Side-chain changes in a minibinder against a flavodoxin domain-containing protein

The target, a flavodoxin domain-containing protein from Candidatus Collinsella stercoripullorum: MNDTLVVYESKYGGTVTYIDLLARSLPFDVMRLRELKRQRSLPHRTVVLASGVYAGRIAAAAALAKHADLLAGKRVLVLAVGASEPGEEVERQLREANLAPDHLDVPLFYARGAYDEGSFKLPDRIACRALRAVVRGKDPSELDPGMRALASVTGSRADWTDPRYLDPLIRALRG

The starting binder, 63 residues long: MEEIYKKFRKKLLEVLKEGRELTEKDAIELMSLVPDEKTFEELMRKYGPKDPEIINFLMKYVR

Predicted starting complex, target first:
Amino acid sequence: MNDTLVVYESKYGGTVTYIDLLARSLPFDVMRLRELKRQRSLPHRTVVLASGVYAGRIAAAAALAKHADLLAGKRVLVLAVGASEPGEEVERQLREANLAPDHLDVPLFYARGAYDEGSFKLPDRIACRALRAVVRGKDPSELDPGMRALASVTGSRADWTDPRYLDPLIRALRG
Amino acid sequence: MEEIYKKFRKKLLEVLKEGRELTEKDAIELMSLVPDEKTFEELMRKYGPKDPEIINFLMKYVR
């Protein structure tokens, strides 16, 4: 039994990739997000809630409210995996969208993942292709970070995965 | 060209009004409204930038 639990949700594999990379640096137990509802208690002192960003939402962060009694008294951290270029604006927007006022002290870490339209389910692929085309018709000054990420994909695929995005999270877990 | 965009737009907004996610069936119907991929991209590039309701809808499906 490890002291750290990683609770995750991964739609297209990007979050799983970062969990595998994190495992090279420190030990932890792993649980799918949907399994939290079956737990009466957690023995771990530290919980990392990890998932991809989807429309500005981090699915795993919903556990802060939904499973507050399981997480009570524990050190909770959030890992978000997304396509936007990292920066103050993206991280601020993610915190604002995903952390309620009573969770503003929960650390949130961002790792840039991958974009592969060929791997998307059809609805996601159509929507992403449509938005990429819209972005090409917009004034570049009007693009938010998500739109800029789509504009930076020169084909149908990009991979920005870098294990160094995990360094701040690893430092926090070790400290 | 504009009439095809209006049909595409109408289908997307029906899904929004129903408060549900696009399904694979919805996606197939949307693709059937457009003759080819090049036309699809041209429609979205030309009409989409001035259509914030469609942009907001599409952003729901982008990570």

The site centres on a target helix running from Leu122 to Val134, largely nonpolar but also carrying Asp124, Arg125 and Arg129. Nearby lie Met147, Leu150 and a loop bearing Tyr54 and Ala55. The binder meets this surface with helices 2, 3 and 4 and its C-terminal tail.

All structures and binding effects here are computed predictions, with no experimental measurement behind them. Each round alters the parent, meaning the best design so far.

Round 1. With E37Q, the binder is predicted to bind much less tightly. Glu37, in binder helix 3, packs against the target's Arg129 and forms a salt bridge with it. Glutamine has a similar shape but no charge, and the variant has no reliable pose, suggesting that the charge matters. The parent stays.

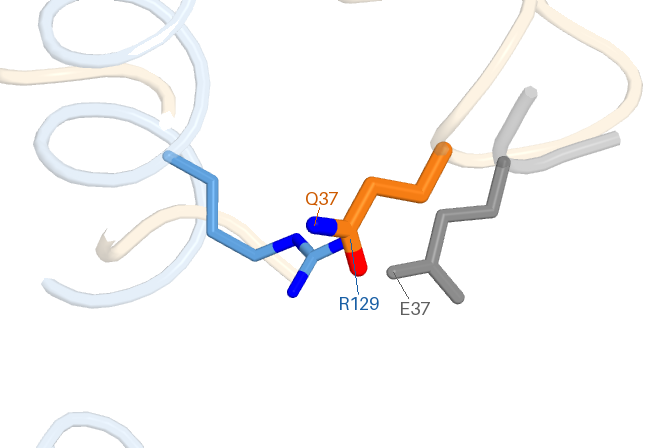
E37Q by target Arg129, with the variant laid onto the parent's pose; old side chains are gray, new ones orange and target residues blue. In every panel, a dashed line is a polar contact in that particular model; the discussion ignores those that don't recur across predictions.

Round 2. Carrying L58N, the binder is expected to attach less firmly. Leu58, in helix 4, rests on the target's Ala127, Ala130 and Leu131. Asparagine keeps only Leu131, though binder Phe57 now reaches Ala127. A shorter, polar side chain probably covers this nonpolar patch poorly, and the change is dropped.

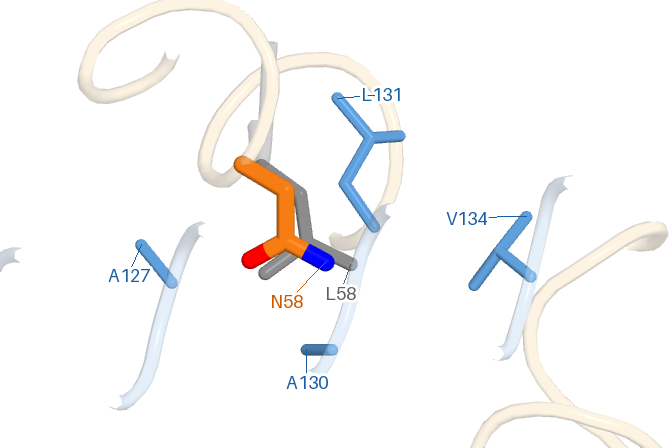
L58N with target Ala127, Ala130, Leu131 and Val134.

Round 3. The binder is changed by L22R, and the predicted result is impaired binding. Leu22, in a loop, grazes the target's Pro123. Arginine packs there and forms a salt bridge with Asp124, but approaches the target's like-charged Lys11. The backbone hydrogen bond from binder Val62 to target Ala55 also disappears. These costs may outweigh the new bridge, and Leu22 stays.

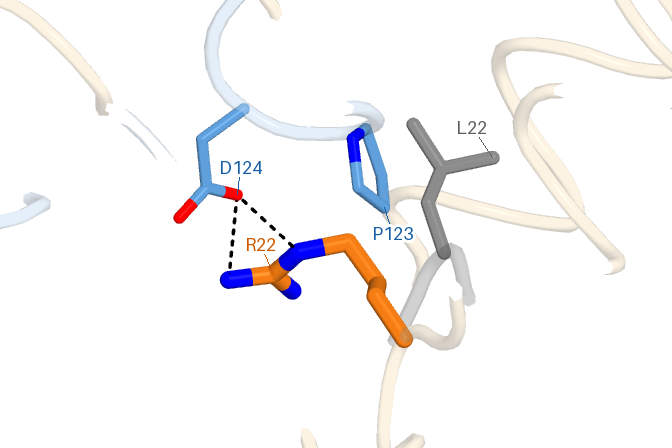
L22R beside target Pro123 and Asp124.

Round 4. In predicted binding, M44L improves on the parent. Both side chains pack from helix 3 onto the target's Ala130 and Val134, while binder Phe40 gains contact with Ile126. Branched, less flexible leucine may fit this nonpolar surface more snugly. The variant becomes the parent.

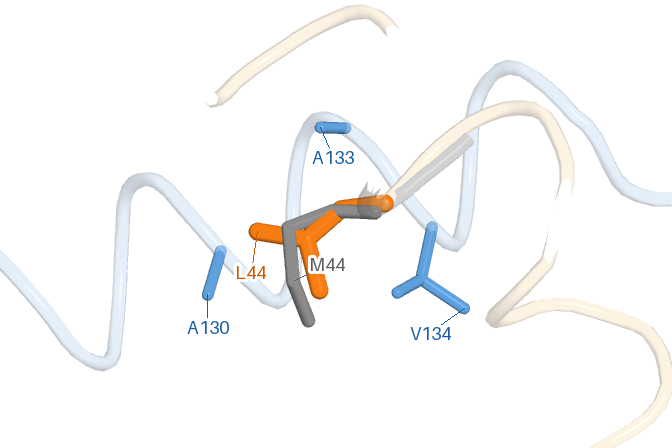
M44L with target Ala130, Ala133 and Val134.

Round 5. With A27I+I55T+K60Y+V62I, modelled binding is far weaker. Ile27 extends from the target's Leu122 onto Pro123 and Ile126, but Thr55 only brushes Val134, where isoleucine packed. The backbone hydrogen bond at position 60 moves from target Ala55 to Gly56. Ile62 loses valine's bond to Ala55 and trades Gly146 for Ala127 and Cys128. No single change can be blamed, and none is kept.

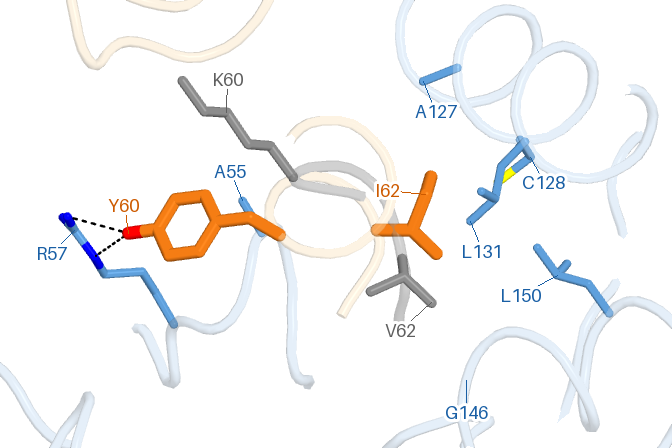
V62I and K60Y among target Ala55, Arg57, Ala127, Cys128, Leu131, Gly146 and Leu150.

Round 6. Carrying E24F+E41D+L44E+R45N, the binder is expected to attach much less firmly. In the parent, Glu24 touches the target's Leu122, Glu41 skims Ala133, Leu44 covers Ala130 and Val134, and Arg45 meets Arg136. The variant has no dependable pose. Placing charged Glu44 on a nonpolar patch is a plausible cause, though it is not isolated. The set is discarded.

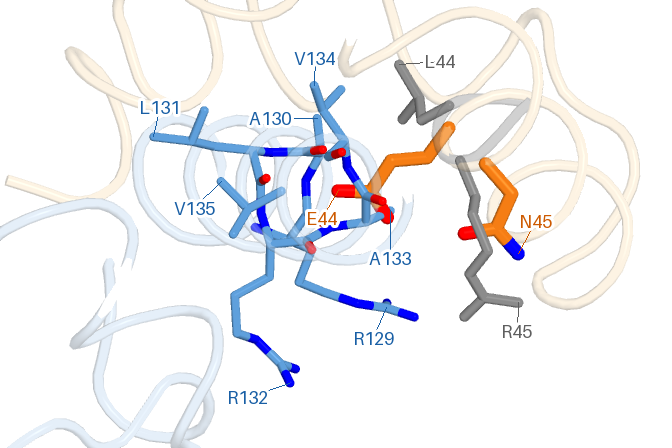
L44E and R45N by target Arg129 through Val135, with the variant laid onto the parent's pose.

Round 7. The binder takes L44A, and predicted binding suffers. Alanine still touches the target's Ala130 but loses Val134, apparently being too short to span both. Leucine stays.

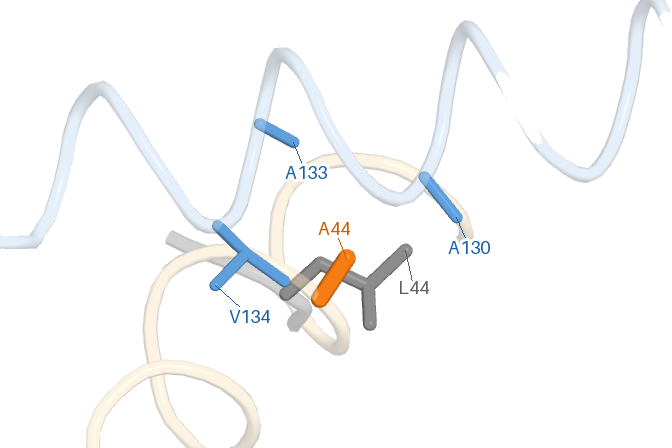
L44A with target Ala130, Ala133 and Val134.

Round 8. In predicted binding, L44Y is a step back from the parent. Tyrosine touches the target's Ala130 and Val134 just as leucine does, so the contacts do not explain the loss. Alongside methionine and alanine, it suggests that shape matters here as well as reach. Leucine is retained.

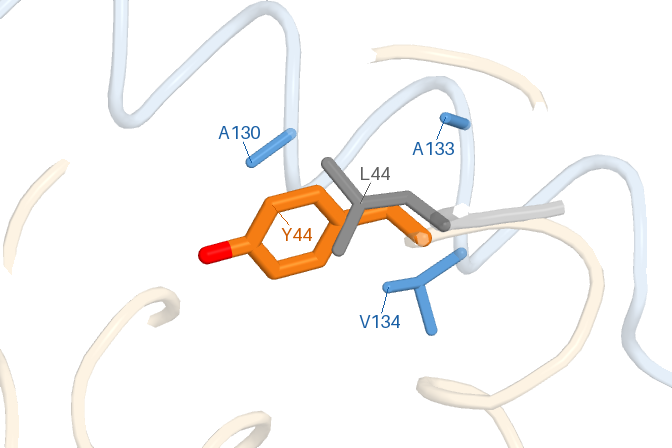
L44Y with target Ala130, Ala133 and Val134.

Round 9. With M31R, the binder is predicted to bind far less tightly. Met31, in helix 2, packs on the target's Ile126, and the variant cannot be placed with confidence. Arginine would bring a positive charge to a nonpolar contact near the target's Arg129, which may account for this. Met31 stays.

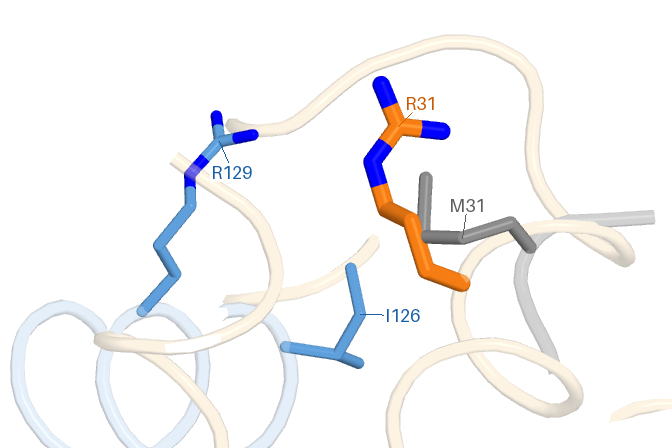
M31R near target Ile126 and Arg129, with the variant laid onto the parent's pose.

Round 10. Carrying R63Q, the binder is expected to attach more firmly. The terminal arginine lies against the target's Tyr12 and Phe120. Glutamine instead packs on Tyr54 and Gly82 and hydrogen-bonds to the Val81 backbone, a role suited to its amide. Binder Val62 shifts too, gaining Cys128 and Leu150 while losing Gly146 and its bond to Ala55. This variant is the new parent.

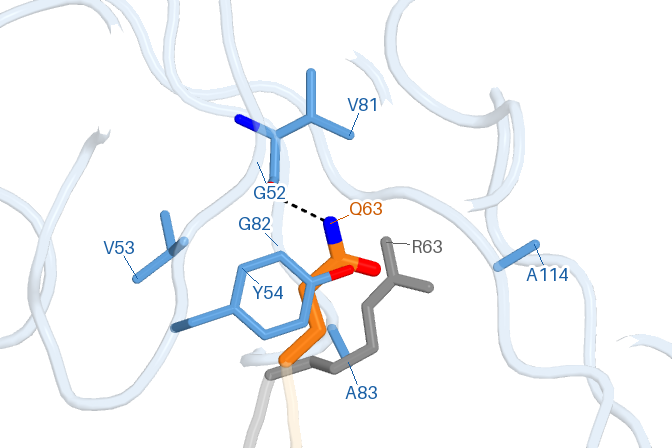
R63Q among target Gly52, Val53, Tyr54, Val81, Gly82, Ala83 and Ala114.

Round 11. The binder is changed by E41D, and modelled binding weakens. Aspartate preserves the salt bridge from helix 3 to the target's Arg129 but loses Ala133. Binder Phe40, Leu44 and Pro49 lose Ala130, Val134 and Gly137 respectively, while new contacts form around target Pro123 and Ile126. The shorter acid may shift the binder along the site. The parent stands.

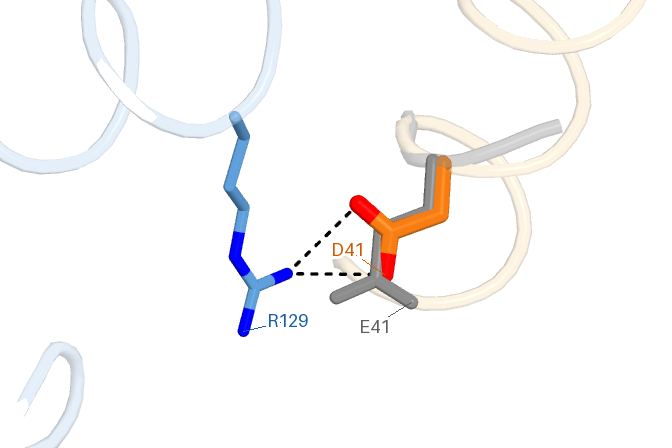
E41D and target Arg129, with the parent laid onto the new pose.

Round 12. In predicted binding, A27S+M31I+K60N+Q63A falls far behind the parent. Ser27 keeps the target's Leu122 but loses Ile126, while Ile31 touches both. Asn60 gives up lysine's faint contacts with Tyr54 and Ala55. Ala63 retains Tyr54 but loses Gly82 and the hydrogen bond to Val81. Binder Phe40 also leaves Ile126. These losses cannot be weighed separately, and the set is dropped.

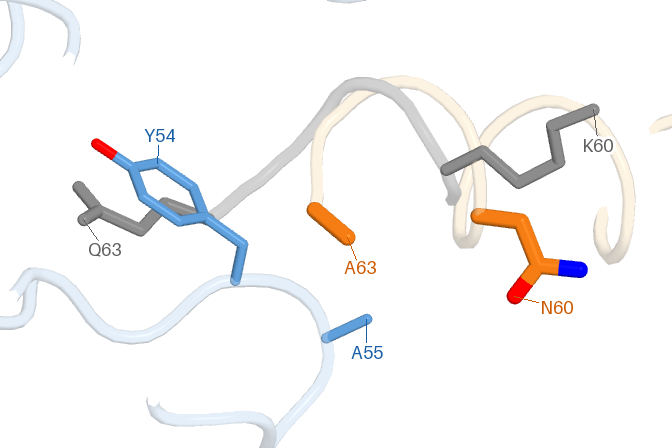
Q63A and K60N by target Tyr54 and Ala55, with the parent laid onto the new pose.

Round 13. With L16S+I28K+E41D+V62L, the binder is predicted to bind more tightly. Position 16 has no lasting target contact before or after, position 28 still only grazes the target's Leu122, and Asp41 keeps the Arg129 bridge. Leu62 holds Leu131 and Leu150, exchanges Cys128 for Gly146 and Met147, and restores the backbone bond to Ala55. Binder Leu30 gains Ile126, although Gln63 loses Val81 and Gly82. Since E41D alone was unfavorable, the longer reach of Leu62 is a plausible but unproven explanation. All four changes carry forward.

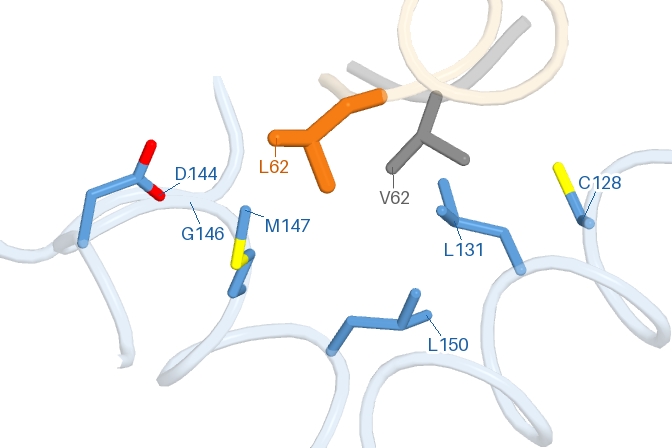
V62L among target Cys128, Leu131, Asp144, Gly146, Met147 and Leu150.

Round 14. Carrying L30T, the binder is expected to attach about as firmly. Threonine, like leucine, packs from helix 2 onto the target's Ile126. Binder Phe8 and Leu22 gain contacts while Phe40 loses Arg129, so the effects may cancel. The parent stays.

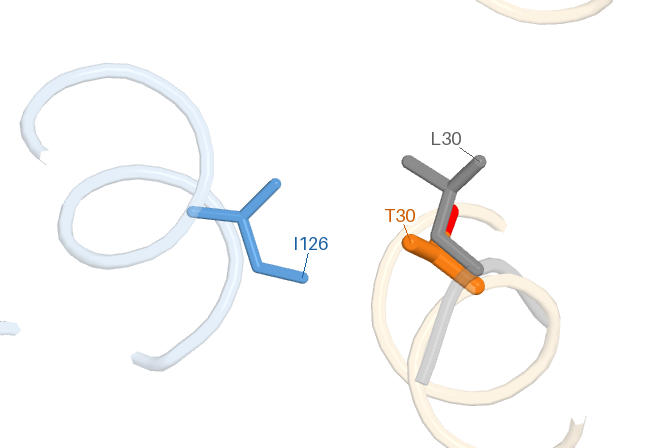
L30T against target Ile126.

Round 15. The binder takes L58H, and predicted binding is greatly impaired. Histidine keeps leucine's contacts with the target's Ala127, Ala130 and Leu131, yet binder Leu30, Met31 and Gln63 lose Ile126, Leu122 and Tyr54 respectively. Its flat, polar ring may suit the patch poorly and unsettle the wider fit. The change is dropped.

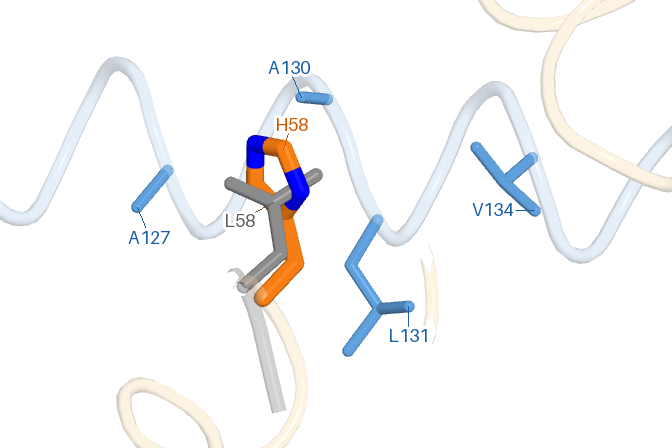
L58H with target Ala127, Ala130, Leu131 and Val134.

Round 16. In predicted binding, L58E is a large step back from the parent. Glutamate puts a charge where leucine covers the target's Ala127, Ala130 and Leu131, and no reliable pose emerges. As with asparagine and histidine, burying a polar group seems costly. Leu58 stays.

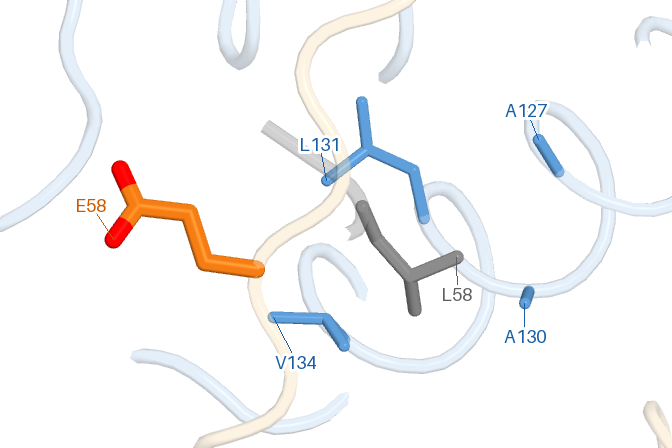
L58E with target Ala127, Ala130, Leu131 and Val134.

The best design comes from round 13 and carries L16S+I28K+E41D+M44L+V62L+R63Q. It has a confidently modelled interface and is predicted to bind far better than the start.

Its sequence: MEEIYKKFRKKLLEVSKEGRELTEKDAKELMSLVPDEKTFDELLRKYGPKDPEIINFLMKYLQ

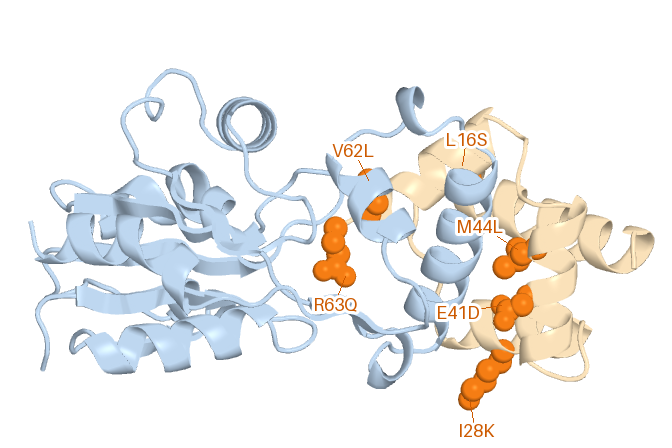
The final complex, with the target pale blue, the binder pale orange and side chains that differ from the start as orange spheres.

For this target, the predictions favor nonpolar coverage of the central helix. Binder Leu58 sits on the target's Ala127, Ala130 and Leu131, and leucine at 44, by Ala130, does better than methionine, alanine or tyrosine. Binder Met31 and Phe40 cover Ile126, where position 30 tolerates threonine, and Pro49 and Ile55 cover Val134. At the tail, the favored design places Leu62 toward the target's Met147 and Leu150, with neutral Gln63 beside Tyr54.

The target's arginines favor acidic partners: binder Glu37 finally pairs with Arg125, and Asp41 with Arg129, although aspartate is preferred only together with other changes. The predictions advise against neutralizing Glu37, placing arginine at 22 or 31, or putting polar or charged side chains at 58.